Scientist: The target is a DNA-binding protein with a helix-turn-helix domain, from a viral metagenome: MRTVQNDRKIKLIEKRLKRIEEMIDLLPTVTSFDLKQLELIDKKILNVLHVKGTDGATTTEIADNLGYEDPEGSGRVTVYRRLKRIERVTSRAKGLPFVITESRRWFLNFDDYDFRIKDDVLEKIE

The starting binder is a nanobody: QVQLVESGGGSVQAGGSLRLSCAASGTLLSFTLIGWFRQAPGKEREGVAALNTVTGRTYYADSVKGRFTVSLDNAKNTVYLQMNSLKPEDTALYYCAAVHVVPRNSLDAKGFKYWGQGTQVTVSA

Modelled complex:
């Protein structure tokens, strides 16, 4: 049972949600050209981050999710090197990389890009 | 949506061989783990074999070790299941499946997100 106060709160929340959805639709979509500059292993890393969404992942978690035998050692180092390459390669034209890091976690850059890609695998969208 | 397509199923007498193929409408090798599952009538779907495309590691159910081999052809973007020394107990509908994040158990069907329609394998006594 909702009160008048709760109805006002729900309506405000709904209005804010719609506004956020409109902002998301305005973001540039990842292109096939951007993905062509990446190696297959880089795309697998991006697919892991896509599955993680806004929770992101540490390099150890990504290495574990890819099945590396030593995710806290060599696996983590390999993933870190690939993430730095992705960061560099994808930022060249705009200074806005596809991946960002904060507090040792890595994320897709949802603030600057739309990663809603068909088929759930960061493939081109025409 | 990514579509996985199995082929190579059929009927064979016990002791025979078959090779199953799995392909995708997109890039199959963009997935981290690709697996083969089977389901006999009245039974639960069970993991048969899997291949990790990052590490190259393979996994097999005990019931098929030494008889089945999963392999990858990068040039054809295809994963195979070579089934030798087939037994009537291998009769089932065989599915190809794929996932980006490796589950704790690489043969656990619950850990796979993308599935094919299946190809029938029938082994006569």
């Amino acid at each position: 049972m909702r009160t008048v106060q709760n109805d006002r709160k729900i309506k405000l929340i709904e209005k804010r949600l719609k506004r956020i959805e409109e902002m998301i639709d305005l973001l540039p979509t990842v292109t096939s050209f951007d993905l062509k500059q990446l190696e297959l292993i880089d795309k697998k890393i991006l697919n892991v981050l896509h599955v993680k969404g806004t929770d992101g992942a540490t390099t150890t978690e990504i290495a574990d999710n890819l099945g590396y035998e030593d995710p806290e050692g060599s696996g983590r180092v390999t993933v870190y090197r690939r993430l730095k390459r992705i960061e560099r390669v994808t930022s060249r034209a705009k200074g806005l990389p596809f991946v960002i890091t904060e507090s040792r976690r890595w994320f897709l850059n949802f603030d600057d890009y739309d990663f809603r890609i068909k088929d759930d695998v960061l493939e081109k969208i025409e | 949506q990514v579509q996985l397509v199995e082929s190579g199923g059929g009927s064979v007498q016990a002791g025979g061989s078959l090779r199953l193929s799995c392909a995708a409408s997109g890039t199959l090798l963009s997935f981290t783990l690709i697996g083969w599952f089977r389901q006999a009538p009245g039974k639960e779907r069970e993991g048969v074999a899997a291949l990790n495309t990052v590490t190259g590691r393979t996994y097999y159910a005990d019931s098929v070790k030494g008889r089945f081999t999963v392999s990858l052809d990068n040039a054809k973007n295809t994963v195979y299941l070579q089934m030798n020394s087939l037994k009537p107990e291998d009769t089932a509908l065989y599915y190809c499946a794929a996932v980006h994040v490796v589950p704790r158990n690489s043969l656990d069907a619950k850990g796979f997100k993308y599935w094919g329609q299946g190809t029938q394998v029938t082994v006569s006594a």

How does it sit, numbering each chain sequentially rather than by an antibody scheme?

Colleague: The structures and outcomes here are all computed, and none is confirmed by measurement. In CDR1, the backbones of T27 and L29 hydrogen-bond to target E123 and K44, respectively. In CDR2, T53 also bonds to K44, while V54 nestles among target I41, K44, L66 and Y68. CDR3 lays H100, V101 and V102 across target N47, V48, V51, N65 and L66.

Scientist: What happens to the binder with T27S and V54A?

Colleague: There is a large predicted loss, and no reliable pose emerges. Alanine probably cannot fill valine's place between target I41, K44, L66 and Y68, but this mutant doesn't separate the changes.

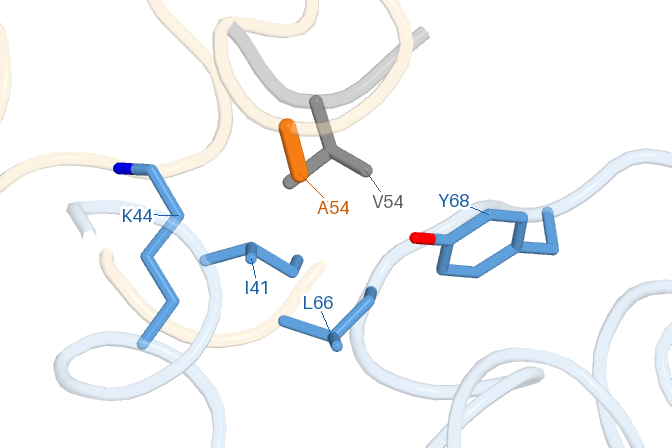
V54A beside target I41, K44, L66 and Y68, with the old side chain gray, the new orange and target residues blue. Each close-up shows one of several predicted models, with close polar atoms joined by dashes; the text goes by what most predictions agree on, which may be fewer bonds.

Scientist: What about T32I in CDR1 with Y114P in CDR3?

Colleague: The pair is predicted to be very harmful, leaving the binder's placement uncertain. Originally T32 rests against target L66, and Y114 grazes target D119 and D120. Isoleucine might crowd the interface, or proline might distort CDR3.

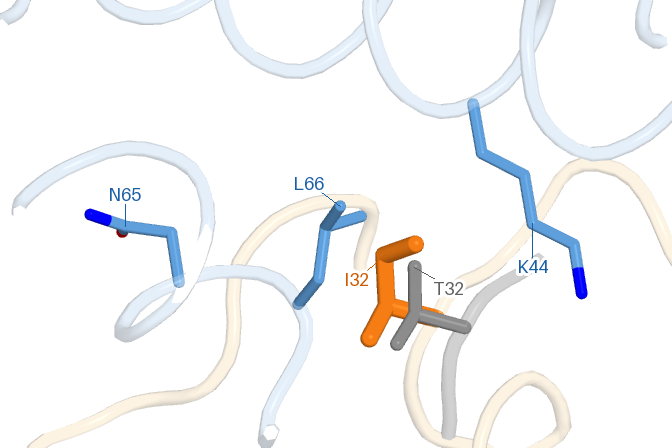
T32I near target K44, N65 and L66.

Scientist: And S30R, in CDR1?

Colleague: The predicted effect is strongly negative. Serine sits loosely by target L40, K44, N47 and V121, and the arginine mutant cannot be placed reliably. A long, positive side chain may be unwelcome beside K44.

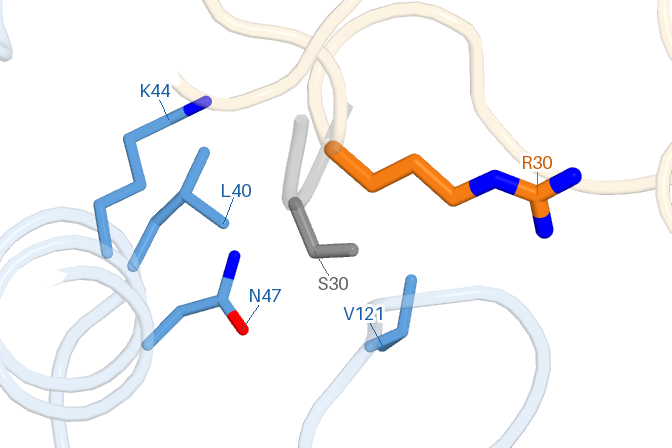
S30R among target L40, K44, N47 and V121.

Scientist: How does V54D with Y114Q fare?

Colleague: It is expected to be a much weaker binder, with no dependable pose. Burying a charge in valine's largely hydrophobic niche is probably costly, though replacing the tyrosine near target D119 and D120 may contribute.

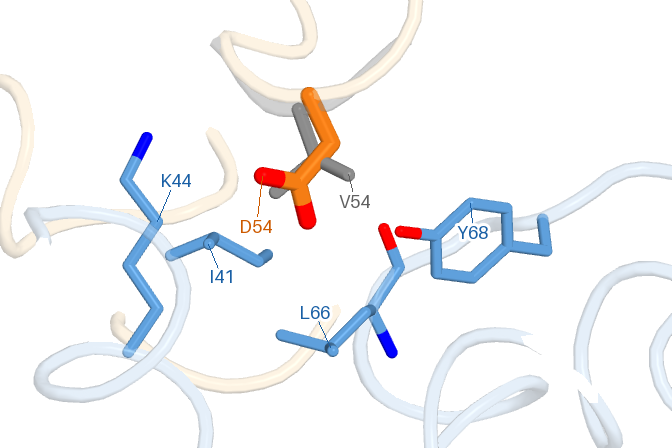
V54D laid onto the earlier pose, with target I41, K44, L66 and Y68.

Scientist: What does T27N do?

Colleague: It is computed to be highly unfavorable. The backbone bond to target E123 disappears, and V54, H100 and V101 lose their packing on target L66, N47 and V51, respectively. New contacts form with target K44 and Y68, suggesting a shift into a poorer overall fit.

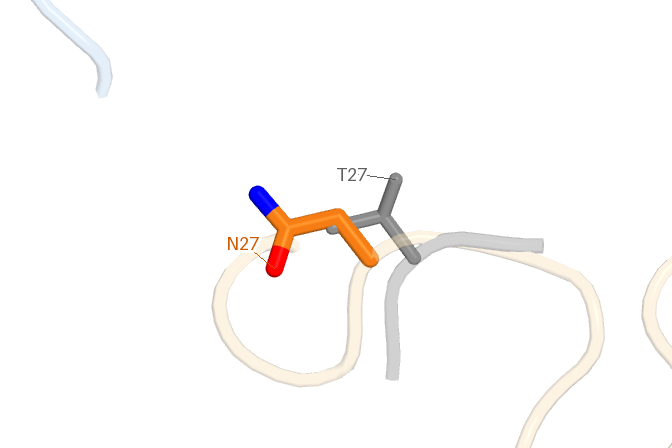
T27N, with the old binder laid onto the new pose.

Scientist: And T53V with R57G, both in CDR2?

Colleague: Together they bring a large predicted loss and no trustworthy pose. Valine resembles threonine but lacks the hydroxyl to bond with target K44. Glycine removes an arginine lying near target E69 and may loosen the loop. Either could be responsible.

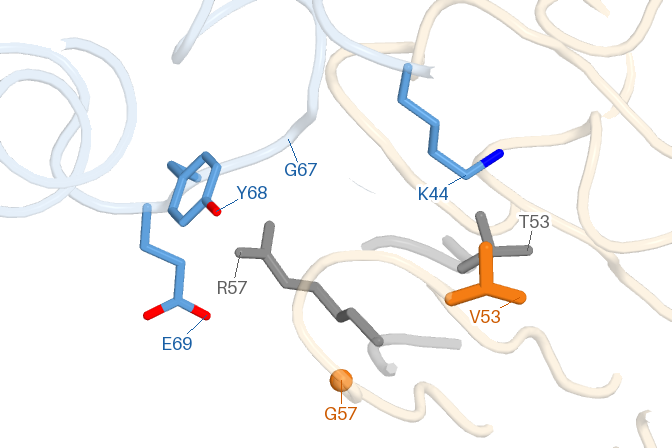
T53V and R57G with target K44, G67, Y68 and E69.

Scientist: What about S30L?

Colleague: That is predicted to be helpful, and it becomes the running best. Where serine makes only glancing contact, leucine packs against target L40, K43 and D120. It probably supplies useful nonpolar bulk without arginine's charge.

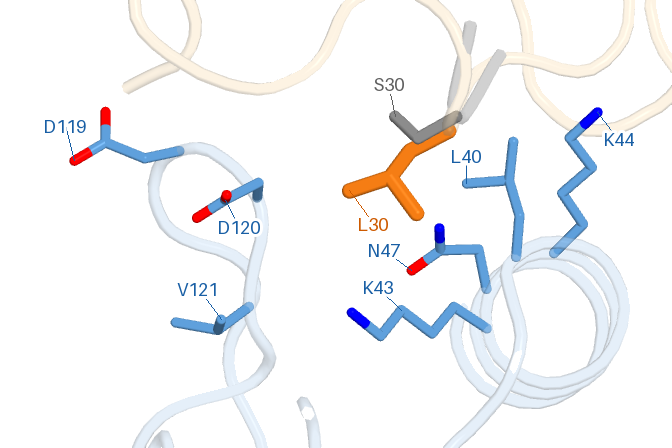
S30L with nearby target residues, including L40, K43 and D120.

Scientist: Suppose we add T27S to that?

Colleague: It is predicted to be harmless, with no real gain, so threonine stays. Here T27 only skims target D119 and D120, and serine makes no lasting contact. This points toward V54A as the trouble in the earlier pair, although T27 has different contacts in that background.

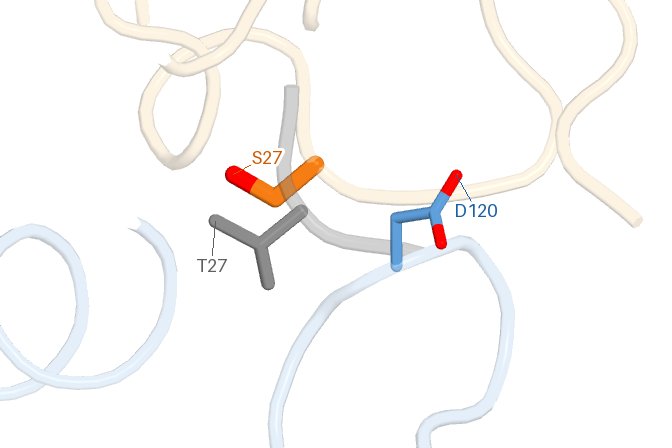
T27S near target D120.

Scientist: How about T53P?

Colleague: The predicted effect is sharply negative. In the running best, T53 bonds to target K44 through both backbone and side chain. Proline removes the hydroxyl and constrains the backbone, which may be why no convincing pose remains.

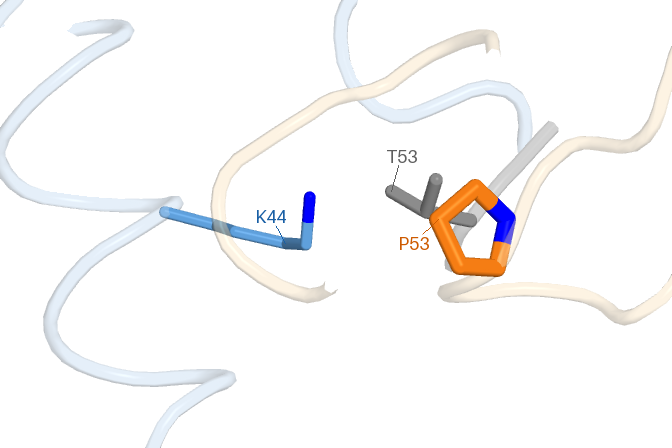
T53P beside target K44.

Scientist: And T55P, further along CDR2?

Colleague: It is computed to be very unfavorable. Either residue only brushes target L66 and G67, but T53 loses its backbone bond to target K44, and V54 leaves target I41. Proline seems to bend its neighbors out of position.

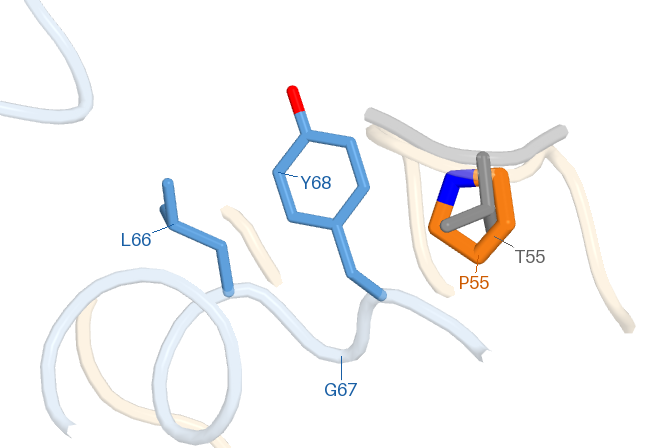
T55P near target L66, G67 and Y68.

Scientist: What comes of T27L with L30Y?

Colleague: That mutant is expected to be a weaker binder. Tyrosine still meets target L40 and K43, trading D120 for V121, while L27 finds no stable partner. A backbone bond to target K44 is lost at T53 and gained at F31. Neither change can be blamed alone.

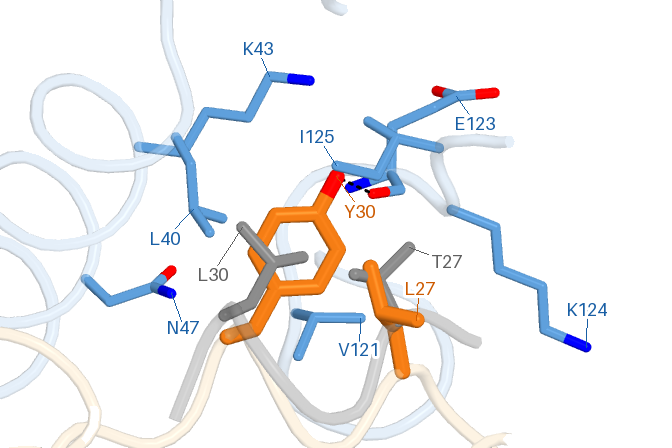
L30Y and T27L with target residues including L40, K43 and V121.

Scientist: And L29S, in CDR1?

Colleague: The predicted effect is neutral, and leucine is kept. Serine gives up packing against target L40 but preserves the backbone bond to target K44, so the backbone may matter more here than the side chain.

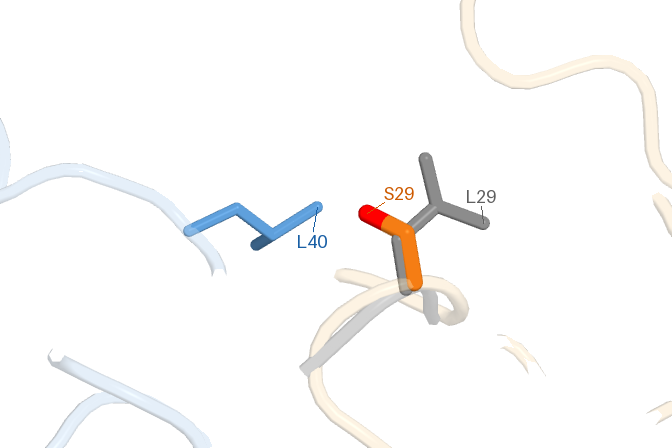
L29S beside target L40.

Scientist: What does T32N do?

Colleague: It gives a predicted gain and joins S30L in the running best. Threonine leans on target L66, whereas asparagine lies against target K44 and hydrogen-bonds to it. Binder R104 also gains a salt bridge to target D64, though some packing on target I41 and V48 goes. The benefit may come from the amide suiting lysine, or from the wider rearrangement.

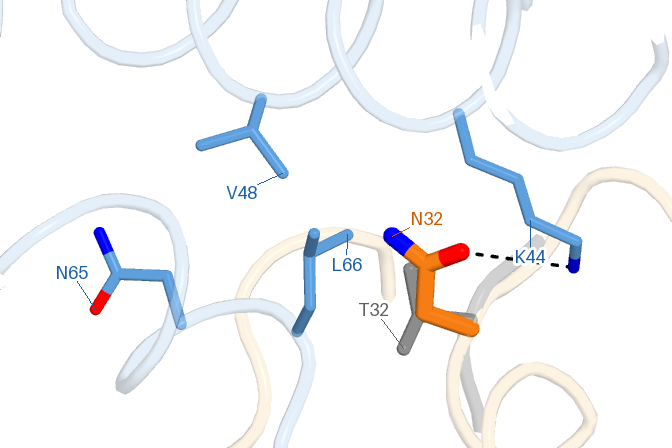
T32N with target K44, V48, N65 and L66.

Scientist: How about I34L in CDR1, together with Y114H?

Colleague: The pair is computed to be favorable, and both are carried forward. Position 34 has no consistent target contact either way. Histidine keeps tyrosine's packing on target D120 without its hydrogen bond. Meanwhile V2, S25 and T27 gain hydrogen bonds to target D120, D119 and E123, respectively. That may outweigh losses such as N32's bond to target K44, but neither change can claim the credit alone.

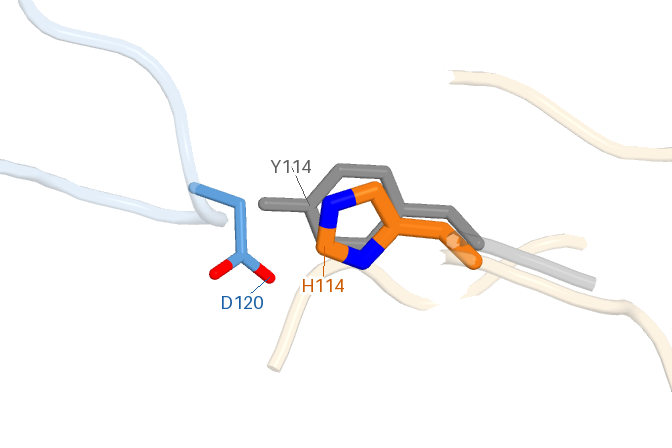
Y114H beside target D120.

Scientist: And T53D?

Colleague: It is predicted to be very harmful. Threonine's hydrogen bond to target K44 becomes a salt bridge, but S25 and T27 lose their bonds to target D119 and E123. An attractive local charge pair apparently comes at the expense of the fit elsewhere.

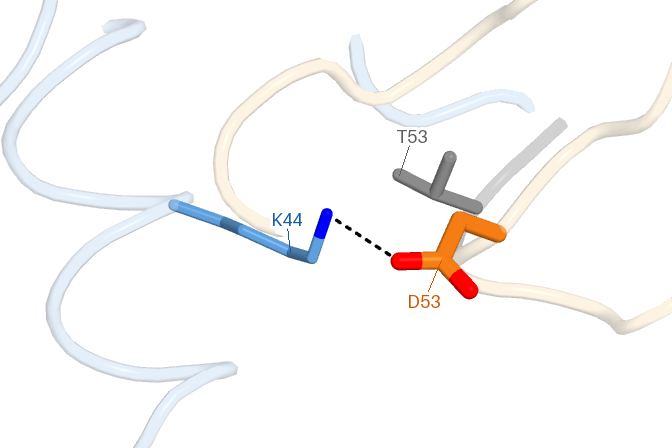
T53D beside target K44.

Scientist: What about G26K, in CDR1?

Colleague: The predicted loss is large. Glycine lies at the edge of target D119, yet lysine forms no steady contact despite its opposite charge, and binder V2 loses its hold on target D119 and D120. This spot may need glycine's small size or backbone freedom.

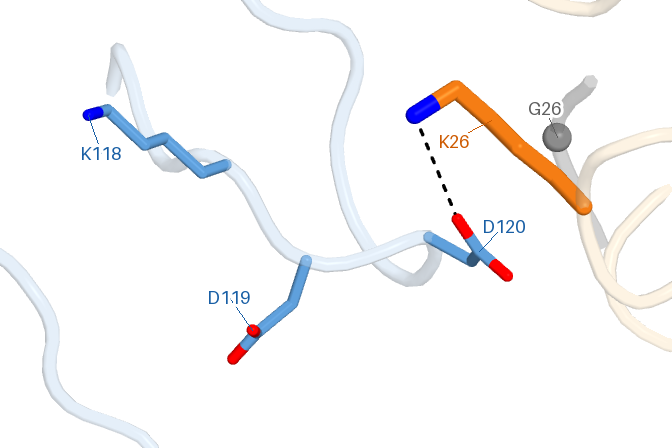
G26K near target K118, D119 and D120.

Scientist: Which design comes out best overall?

Colleague: The one carrying S30L, T32N, I34L and Y114H, which has a confidently modelled interface and is expected to be a much stronger binder than the start: QVQLVESGGGSVQAGGSLRLSCAASGTLLLFNLLGWFRQAPGKEREGVAALNTVTGRTYYADSVKGRFTVSLDNAKNTVYLQMNSLKPEDTALYYCAAVHVVPRNSLDAKGFKHWGQGTQVTVSA

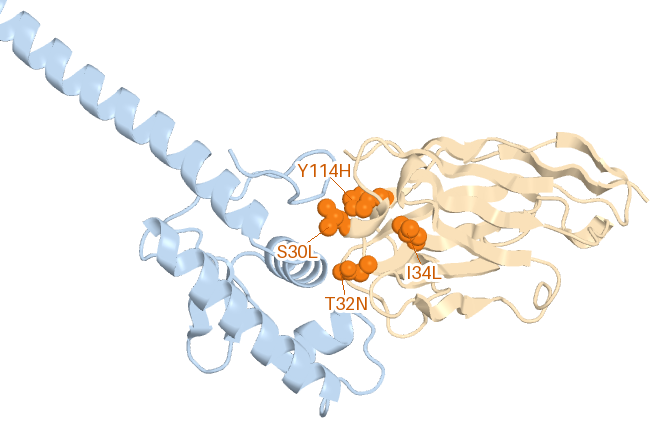
The final complex, with the target pale blue, the binder pale orange and side chains that differ from the start as orange spheres.

Scientist: So what does this target want from a binder?

Colleague: The predictions favor surrounding target K44 with the binder's L29 backbone, asparagine at 32, threonine at 53 and a compact hydrophobic valine at 54. Leucine suits binder position 30, against target K43 and V121. H100, V101 and V102 cover the helical surface around target V51 and N65, though no mutant probes them. The target's acidic D119, D120 and E123 are met by V2, the small hydroxyl-bearing S25 and T27, and H114, favored alongside L34.

The predictions argue against proline at binder positions 53 or 55, asparagine at 27 and, less certainly, alanine or aspartate at 54. They also disfavor lysine at 26, arginine at 30 and aspartate at 53: even a complementary charge seems worth less than keeping the whole interface seated.